Designing a nanobody against an Accumulibacter coiled-coil protein

The target is a coiled coil domain-containing protein from Candidatus Accumulibacter, or possibly one domain of it. Its site is a largely helical surface that mixes charged and nonpolar side chains. Every structure and outcome here is a computational prediction, and nothing has been measured.

Target sequence: MSLKETKDAYIGKLKLQLDEWSADLDAIEAKARQADVEFKEKYQAKAEELRYQKTLAQGRINALQEAADDAWEELRNGSESIWGTVRQTFADAKAKFANK

Starting nanobody: QVQLVESGGGLVQAGGSLRLSCAASGRTSSIRLMGWFRQAPGKEREFVAAISTISGTTYYADSVKGRFTISRDNAKNTVYLQMNSLKPEDTAVYYCAAGGSGSLFYDDPSLYDYWGQGTQVTVSS

Predicted starting complex, target first:
């Protein structure tokens, strides 16, 4: 298996994960549109936070795609804290809205 | 712009099995969640099962866990509901539903944009 194929597989998995996060964000935005005034700001504030995190994740995926094959692993390792933060932020949102 | 067609409903004895199918057509690239809801006479529509088209993760109402299985044909926009160990209380019209929002609120019918016409499932004692 070539190094490029391994890079492409890793990026593909990240894109699927980002797609799932984007779908969760879209669901929160839909709830914000239908929420009563009392809850609307809560959903909107969370949506704004998640939107920012999604943008960070997308930017890192773009950077990984553009990196040379011999540099992408270093960029991946240097991006670990970003993935952790994004993952935690989405997990916290999911837990918050799943606990009724 | 998305059409959902259910099939597979019918009459079955308690303890029996049925397999429902739901084929999606049209602009299906926007669908991120597919699921099943049911409505018995005189009751509110209730969530049965859902599957994420992104991750394949499945979700079930407590009343059907262990008896029903939702699955998806990866090559087609078709989902299936295998219903085993059927009980008279499973009698309902079963609706296929699909939405563009993710699975975070999988049991909220308001987040599903497209609905089928329904297929009757009747479980006799």
């Amino acid at each position: 298996m070539s190094l490029k194929e391994t890079k492409d597989a890793y990026i593909g998995k990240l894109k699927l994960q980002l797609d799932e996060w984007s779908a969760d964000l879209d669901a929160i935005e839909a709830k914000a549109r239908q929420a009563d005034v009392e809850f609307k700001e809560k959903y909107q504030a969370k949506a704004e936070e998640l939107r920012y995190q999604k943008t960070l994740a997308q930017g890192r995926i773009n950077a990984l795609q553009e990196a040379a094959d011999d540099a992408w692993e270093e960029l991946r390792n240097g991006s670990e804290s970003i993935w952790g933060t994004v993952r935690q932020t989405f997990a916290d949102a999911k837990a918050k809205f799943a606990n009724k | 712009q998305v059409q959902l067609v259910e099939s597979g409903g019918g009459l079955v004895q308690a303890g029996g099995s049925l397999r429902l199918s739901c084929a999606a057509s049209g602009r299906t690239s926007s669908i991120r969640l597919m699921g099943w809801f049911r409505q018995a006479p005189g009751k509110e529509r209730e969530f049965v099962a859902a599957i994420s088209t992104i991750s394949g993760t499945t979700y079930y109402a407590d009343s059907v866990k262990g008896r029903f299985t939702i699955s998806r044909d990866n090559a087609k926009n078709t989902v299936y509901l295998q219903m085993n160990s059927l009980k008279p209380e499973d009698t309902a019209v079963y609706y296929c539903a699909a939405g563009g929002s993710g699975s975070l609120f999988y049991d909220d019918p308001s987040l599903y944009d497209y609905w089928g016409q329904g297929t009757q499932v009747t479980v006799s004692s």

Numbering runs sequentially along each chain, without an antibody scheme. Binder position 32 lies in CDR1, 54 to 59 in CDR2, and 100 to 111 in CDR3. Each variant is compared with the template, the best design so far.

1. Binder Arg32 rests on target Ala23, Ser55 hydrogen-bonds to Glu20, and Leu111 lies against Lys31. How do R32D, S55D and L111F change binding? They sharply erode predicted binding, leaving no reliable pose. The two new aspartates may be repelled by this acidic stretch of the target.

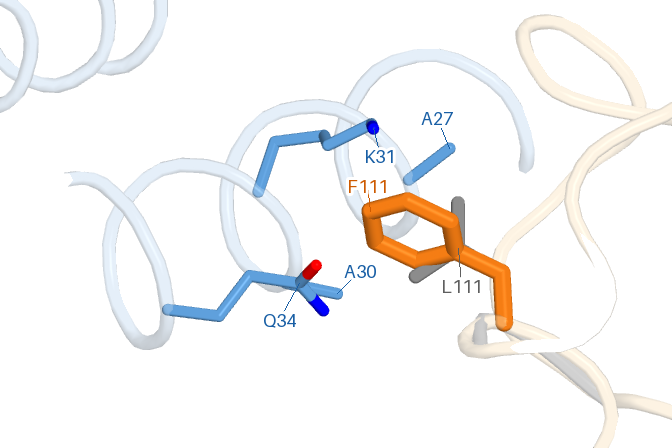
L111F, overlaid on the earlier pose, near target Lys31 and Gln34, with the old side chain gray, the new one orange and target residues blue. Here and below, any dashes link polar atoms that lie close in one sampled model; only those that persist from model to model count as bonds in the text.

2. Besides Ser55's bond, binder Ser101 touches target Ala27, and Gly102 hydrogen-bonds to Ala23, backbone to backbone. Do S55Y, S101I and G102M damage the interface? Yes, predicted binding suffers badly, and no dependable pose emerges. Three larger side chains may crowd a close fit.

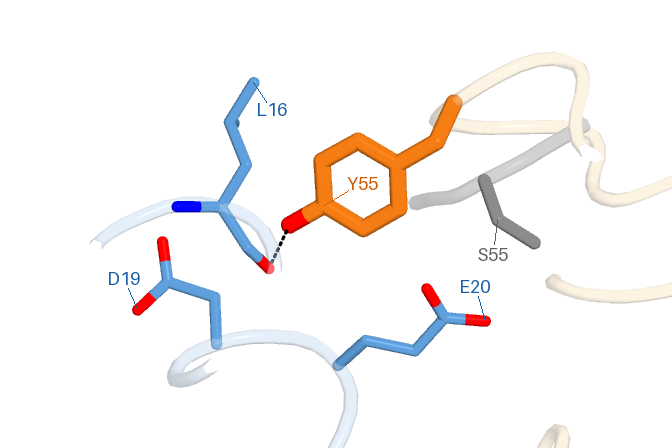
S55Y near target Leu16, Asp19 and Glu20.

3. Binder Ser101 sits on target Ala27, while Ser103 only grazes Asp24. True or false: S101D with S103Q would favor binding. False; the pair is predicted to disfavor it strongly. The pose is uncertain, but Asp101 could be too near target Asp26.

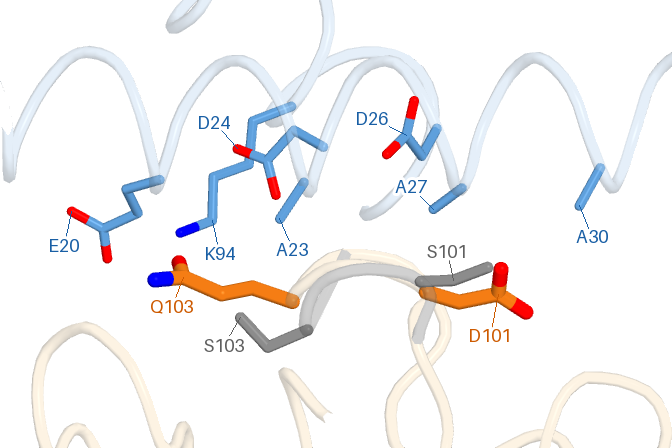
S101D and S103Q, overlaid on the earlier pose, near target Asp24, Asp26 and Ala27.

4. Binder Ile54 contacts target Asp19 and Glu20, Phe105 nestles among Ala27, Ile28, Lys31 and Phe97, and Asp108 forms a salt bridge with Lys31. What do I54R, F105D and D108Q do to affinity? They greatly reduce predicted affinity, with no convincing pose. Putting a charge in Phe105's largely nonpolar niche is probably costly.

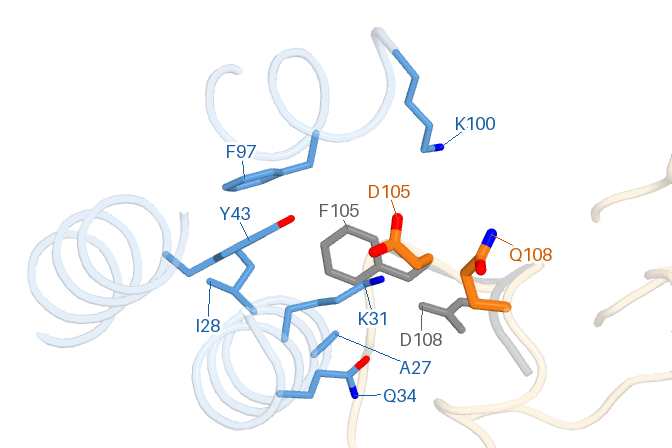
F105D and D108Q, overlaid on the earlier pose, near target Ile28, Lys31 and Phe97.

5. Binder Ile54 and Phe105 keep those contacts in the template, and Tyr59 brushes target Lys94. What effect do I54F, Y59E and F105M have? Predicted binding falls steeply, and the docking becomes unreliable. Methionine may replace a flat ring poorly, though the other mutations could be responsible.

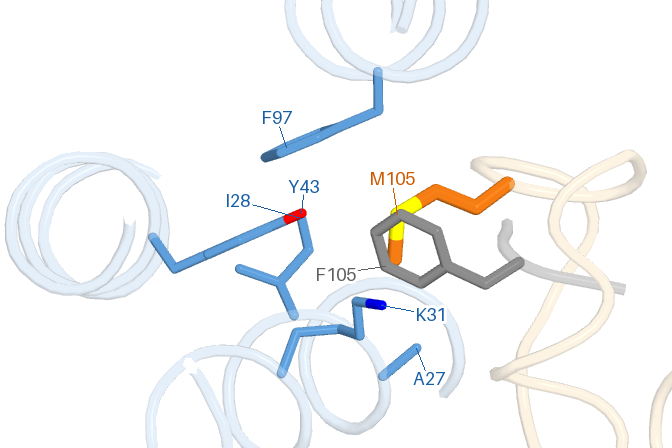
F105M near target Ile28, Lys31 and Phe97.

6. Binder Thr57 has no lasting target contact, and Tyr59 scarcely reaches Lys94. Would T57I and Y59D harm the interface? Yes, predicted binding is far weaker, with no trustworthy pose. Such sparse contacts do not explain the loss.

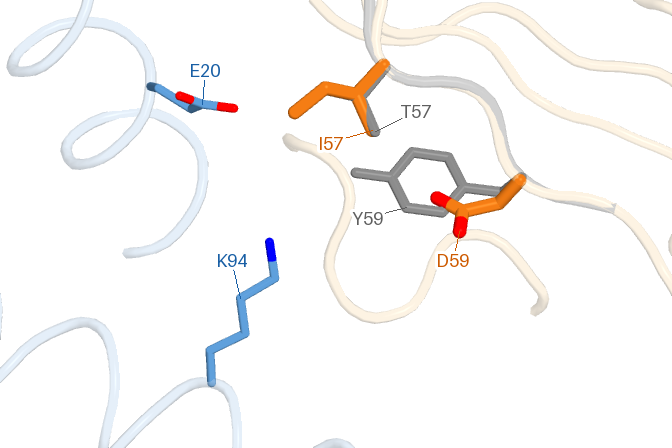
T57I and Y59D, overlaid on the earlier pose, near target Glu20 and Lys94.

7. Binder Ser55 bonds to target Glu20, and Asp108 pairs with Lys31. Is it true that S55N and D108E would favor binding? No, they are predicted to disfavor it, and the pose is in doubt. Both preserve polarity or charge, so their added length may be the difficulty.

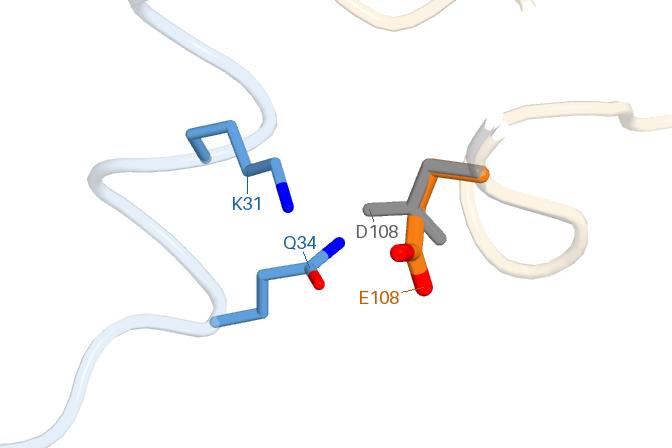
D108E, overlaid on the earlier pose, near target Lys31 and Gln34.

8. Binder Ile54 meets target Asp19 and Glu20, Ser101 meets Ala27, and Leu104 leans on Ile28 and Lys94. What happens to affinity with I54V, S101R and L104H? It drops in the prediction, without a settled pose. Histidine may be too polar beside Ile28, or arginine too large at 101.

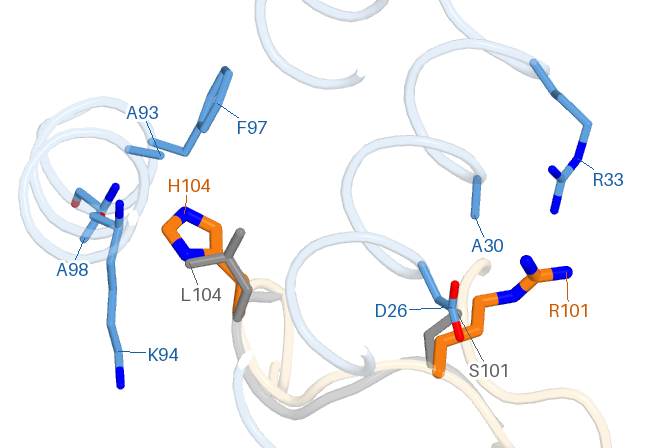
L104H and S101R, overlaid on the earlier pose, near target Asp26, Lys94 and Phe97.

9. Binder Leu104 touches target Ile28 and Lys94, while Tyr106 and Asp107 have no steady partners. How do L104W, Y106R and D107N change binding? They greatly boost predicted binding, and this variant becomes the template. Trp104 contacts Asp24, Ile28, Leu50, Phe90, Ala93, Lys94 and Ala98, hydrogen-bonds to Asp24, and makes a backbone bond with Asn99. Arg106 and Asn107 just skim Asn99, and Phe105 gains Ala98. The broad indole ring plausibly fills space between helices, though it is not tested alone.

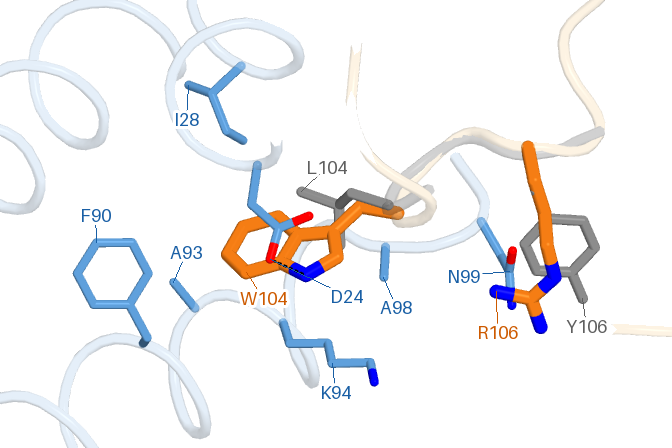
L104W and Y106R near target Asp24, Ile28, Phe90 and Asn99.

10. Binder Trp104 now fills that pocket, Phe105 lies beside it, and Ile54 touches target Leu16, Asp19 and Glu20. Do I54K, W104Y and F105Y damage the interface? Yes, severely by prediction, and no firm pose remains. The tyrosine hydroxyls may sit badly among nonpolar neighbors.

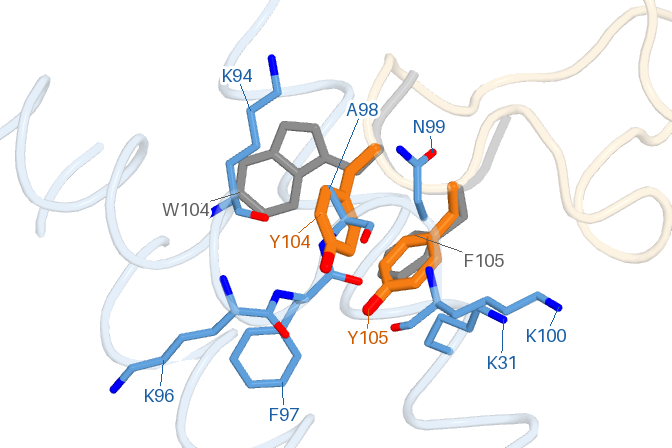
W104Y and F105Y, overlaid on the earlier pose, near target Lys31, Lys94 and Phe97.

11. Binder Ser55 hydrogen-bonds to target Glu20, and Trp104 bonds to Asp24 and Asn99. True or false: S55N with W104M would favor binding. False; predicted binding is much weaker. Asn55 hardly reaches Glu20. Met104 has a backbone bond to Asp24 and touches Ala93, Lys94 and Phe97, but loses Ile28, Leu50, Phe90, Ala98 and Asn99. Binder Ser103 gains a bond to Lys94, apparently too little to offset the emptier pocket and lost bonds.

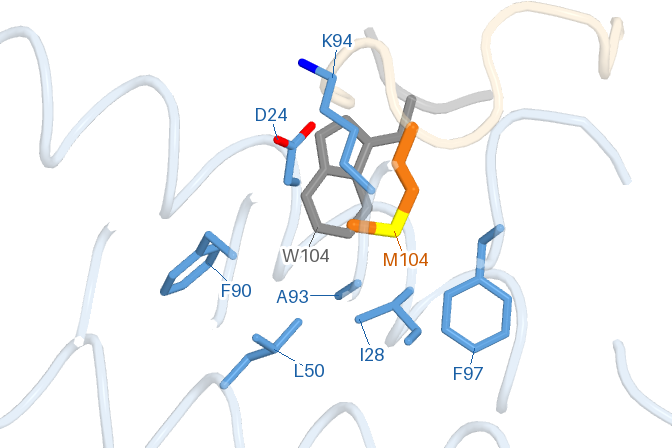
W104M near target Asp24, Ile28, Lys94 and Phe97.

12. Binder Ser101 touches target Ala27, and Asn107 grazes Asn99. What do S101T and N107T do to affinity? They raise predicted affinity, and both enter the template. Thr101 contacts Asp26 as well as Ala27, while Thr107 hydrogen-bonds to Asn99. Threonine's compact methyl and hydroxyl groups seem to suit both places.

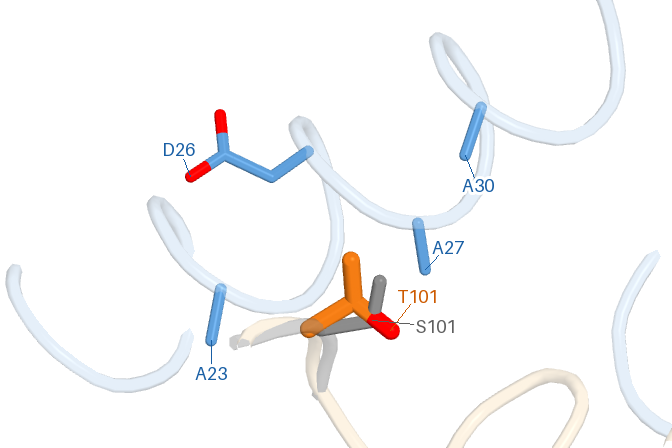
S101T near target Asp26 and Ala27.

13. Binder Arg32 rests on target Ala23 and now pairs with Asp26, Ser103 brushes Asp24, and Asp108 pairs with Lys31. How do R32K, S103R and D108E affect binding? They erode predicted binding. Both salt bridges survive, Arg103 adds one with Asp24, and Glu108 bonds to Asn99. However, binder Thr101 loses Asp26, and Phe105 loses a contact with Tyr43. The new polar contacts may come at the expense of fit.

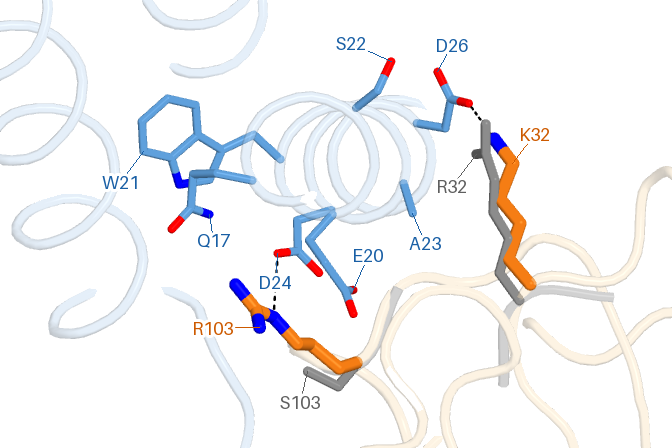
R32K and S103R near target Glu20, Asp24 and Asp26.

14. Binder Ser29, in CDR1, and Gly100 make no steady contact, while Leu111 touches target Lys31. Would S29F, G100L and L111F hurt the interface? No, they are predicted to benefit binding, and all are carried forward. Phe111 spreads across Ala30, Lys31 and Gln34, although the Asp108 salt bridge disappears, Trp104 loses Phe90, and Phe105 loses Tyr43. Phe29 and Leu100 stay off the target but might shape the loops. L111F also appears in the first variant, so its value may depend on its companions.

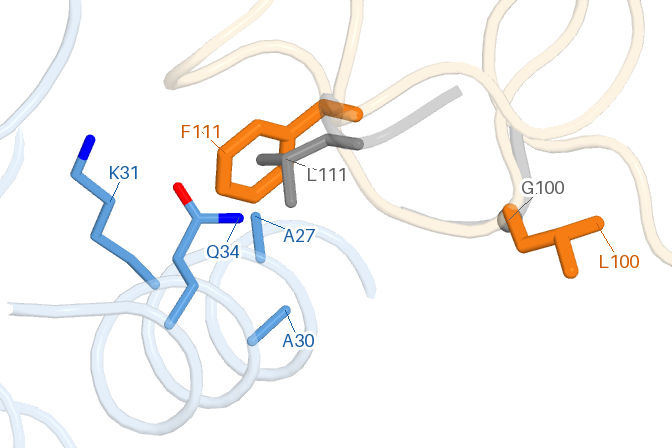
L111F and G100L near target Ala30, Lys31 and Gln34.

15. Binder Ile54 contacts target Asp19 and Glu20, Thr101 covers Asp26 and Ala27, and Trp104 occupies its pocket. Is it true that I54K, T101S and W104Y would favor binding? No, they strongly disfavor predicted binding, giving no credible pose. Tyrosine may fill the pocket poorly, but I54K accompanies it both times, so their effects cannot be separated.

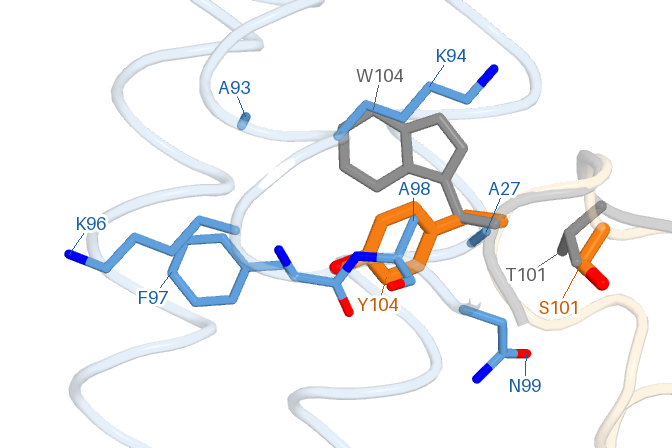
W104Y and T101S, overlaid on the earlier pose, near target Ala27, Lys94 and Asn99.

16. Binder Thr101 lies on target Asp26 and Ala27, while Gly102 and Arg106 make backbone hydrogen bonds to Ala23 and Asn99, respectively. What do T101R, G102A and R106K do to affinity? They cut predicted affinity sharply, and the pose is unresolved. The loop may run too close to the helix for added bulk.

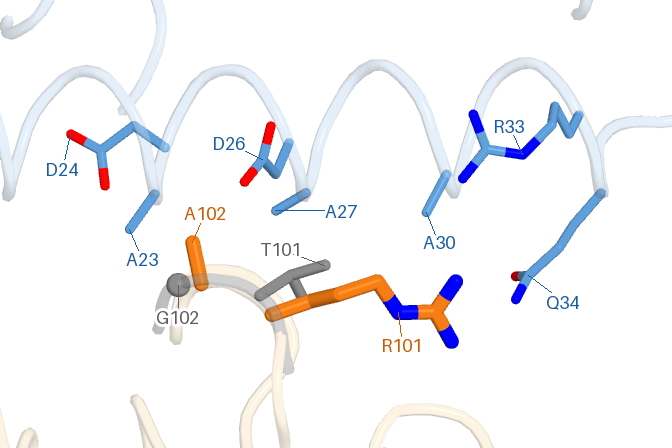
G102A and T101R near target Ala23, Asp26 and Ala27.

17. Binder Gly102 bonds to target Ala23, and Phe111 covers Ala30, Lys31 and Gln34. How do G102N and F111Y change binding? Predicted binding weakens greatly, with no secure pose. Every variant replacing Gly102 fares badly, suggesting little room there, though none changes it alone.

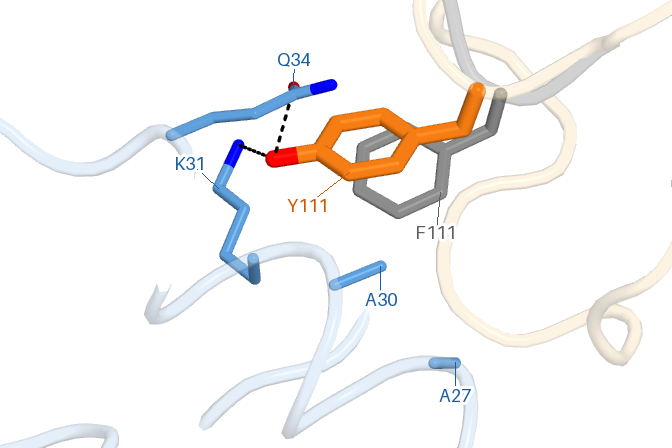
F111Y near target Ala30, Lys31 and Gln34.

18. Binder Ser103 skims target Asp24, and Phe105 contacts Ala27, Ile28, Lys31 and Phe97. Do S103Q and F105P damage the interface? Yes, predicted binding suffers heavily, and the placement is uncertain. Proline removes the aromatic ring and may distort the loop beside Trp104.

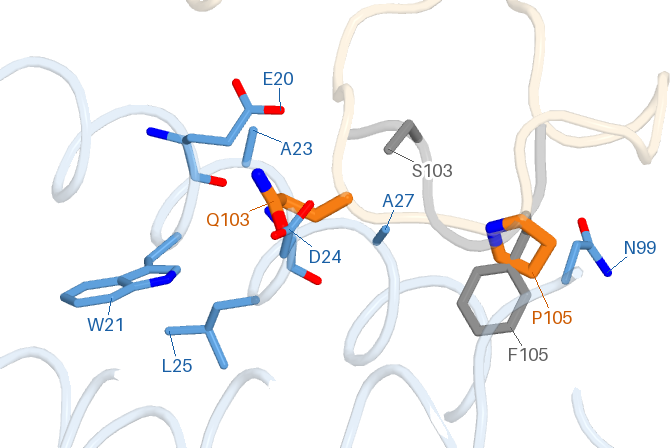
F105P and S103Q, overlaid on the earlier pose, near target Asp24, Ala27 and Asn99.

The best design is variant 14, which carries S29F, G100L, S101T, L104W, Y106R, D107T and L111F relative to the start. It is predicted to bind far better than the starting nanobody, with a confidently modelled interface.

Final sequence: QVQLVESGGGLVQAGGSLRLSCAASGRTFSIRLMGWFRQAPGKEREFVAAISTISGTTYYADSVKGRFTISRDNAKNTVYLQMNSLKPEDTAVYYCAAGLTGSWFRTDPSFYDYWGQGTQVTVSS

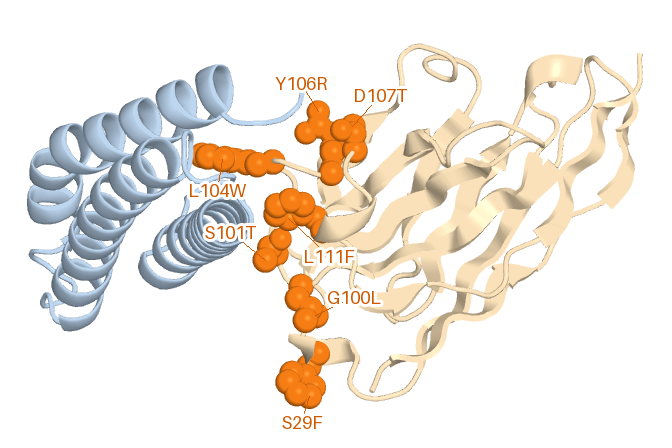
The final complex, with the target pale blue, the binder pale orange and side chains that differ from the start as orange spheres.

The predictions favor an interface carried by CDR3 aromatics: Trp104 between target Asp24, Ile28, Leu50 and Lys94, Phe105 against Ile28 and Phe97, and Phe111 over Ala30, Lys31 and Gln34. They favor small residues where the loop hugs the helix, with threonine at 101 and glycine at 102. Around this core, binder Arg106 and Thr107 hydrogen-bond to target Asn99, Arg32 pairs with Asp26, and Ile54 rests on Asp19 and Glu20.

They disfavor variants that replace Trp104 or Phe105, enlarge Gly102 or Ser55, or bring negative charge toward the target's acidic stretch from Asp19 to Asp26. An extra salt bridge is no assurance of better predicted binding. Because every variant combines mutations, each preference for a single position remains an inference.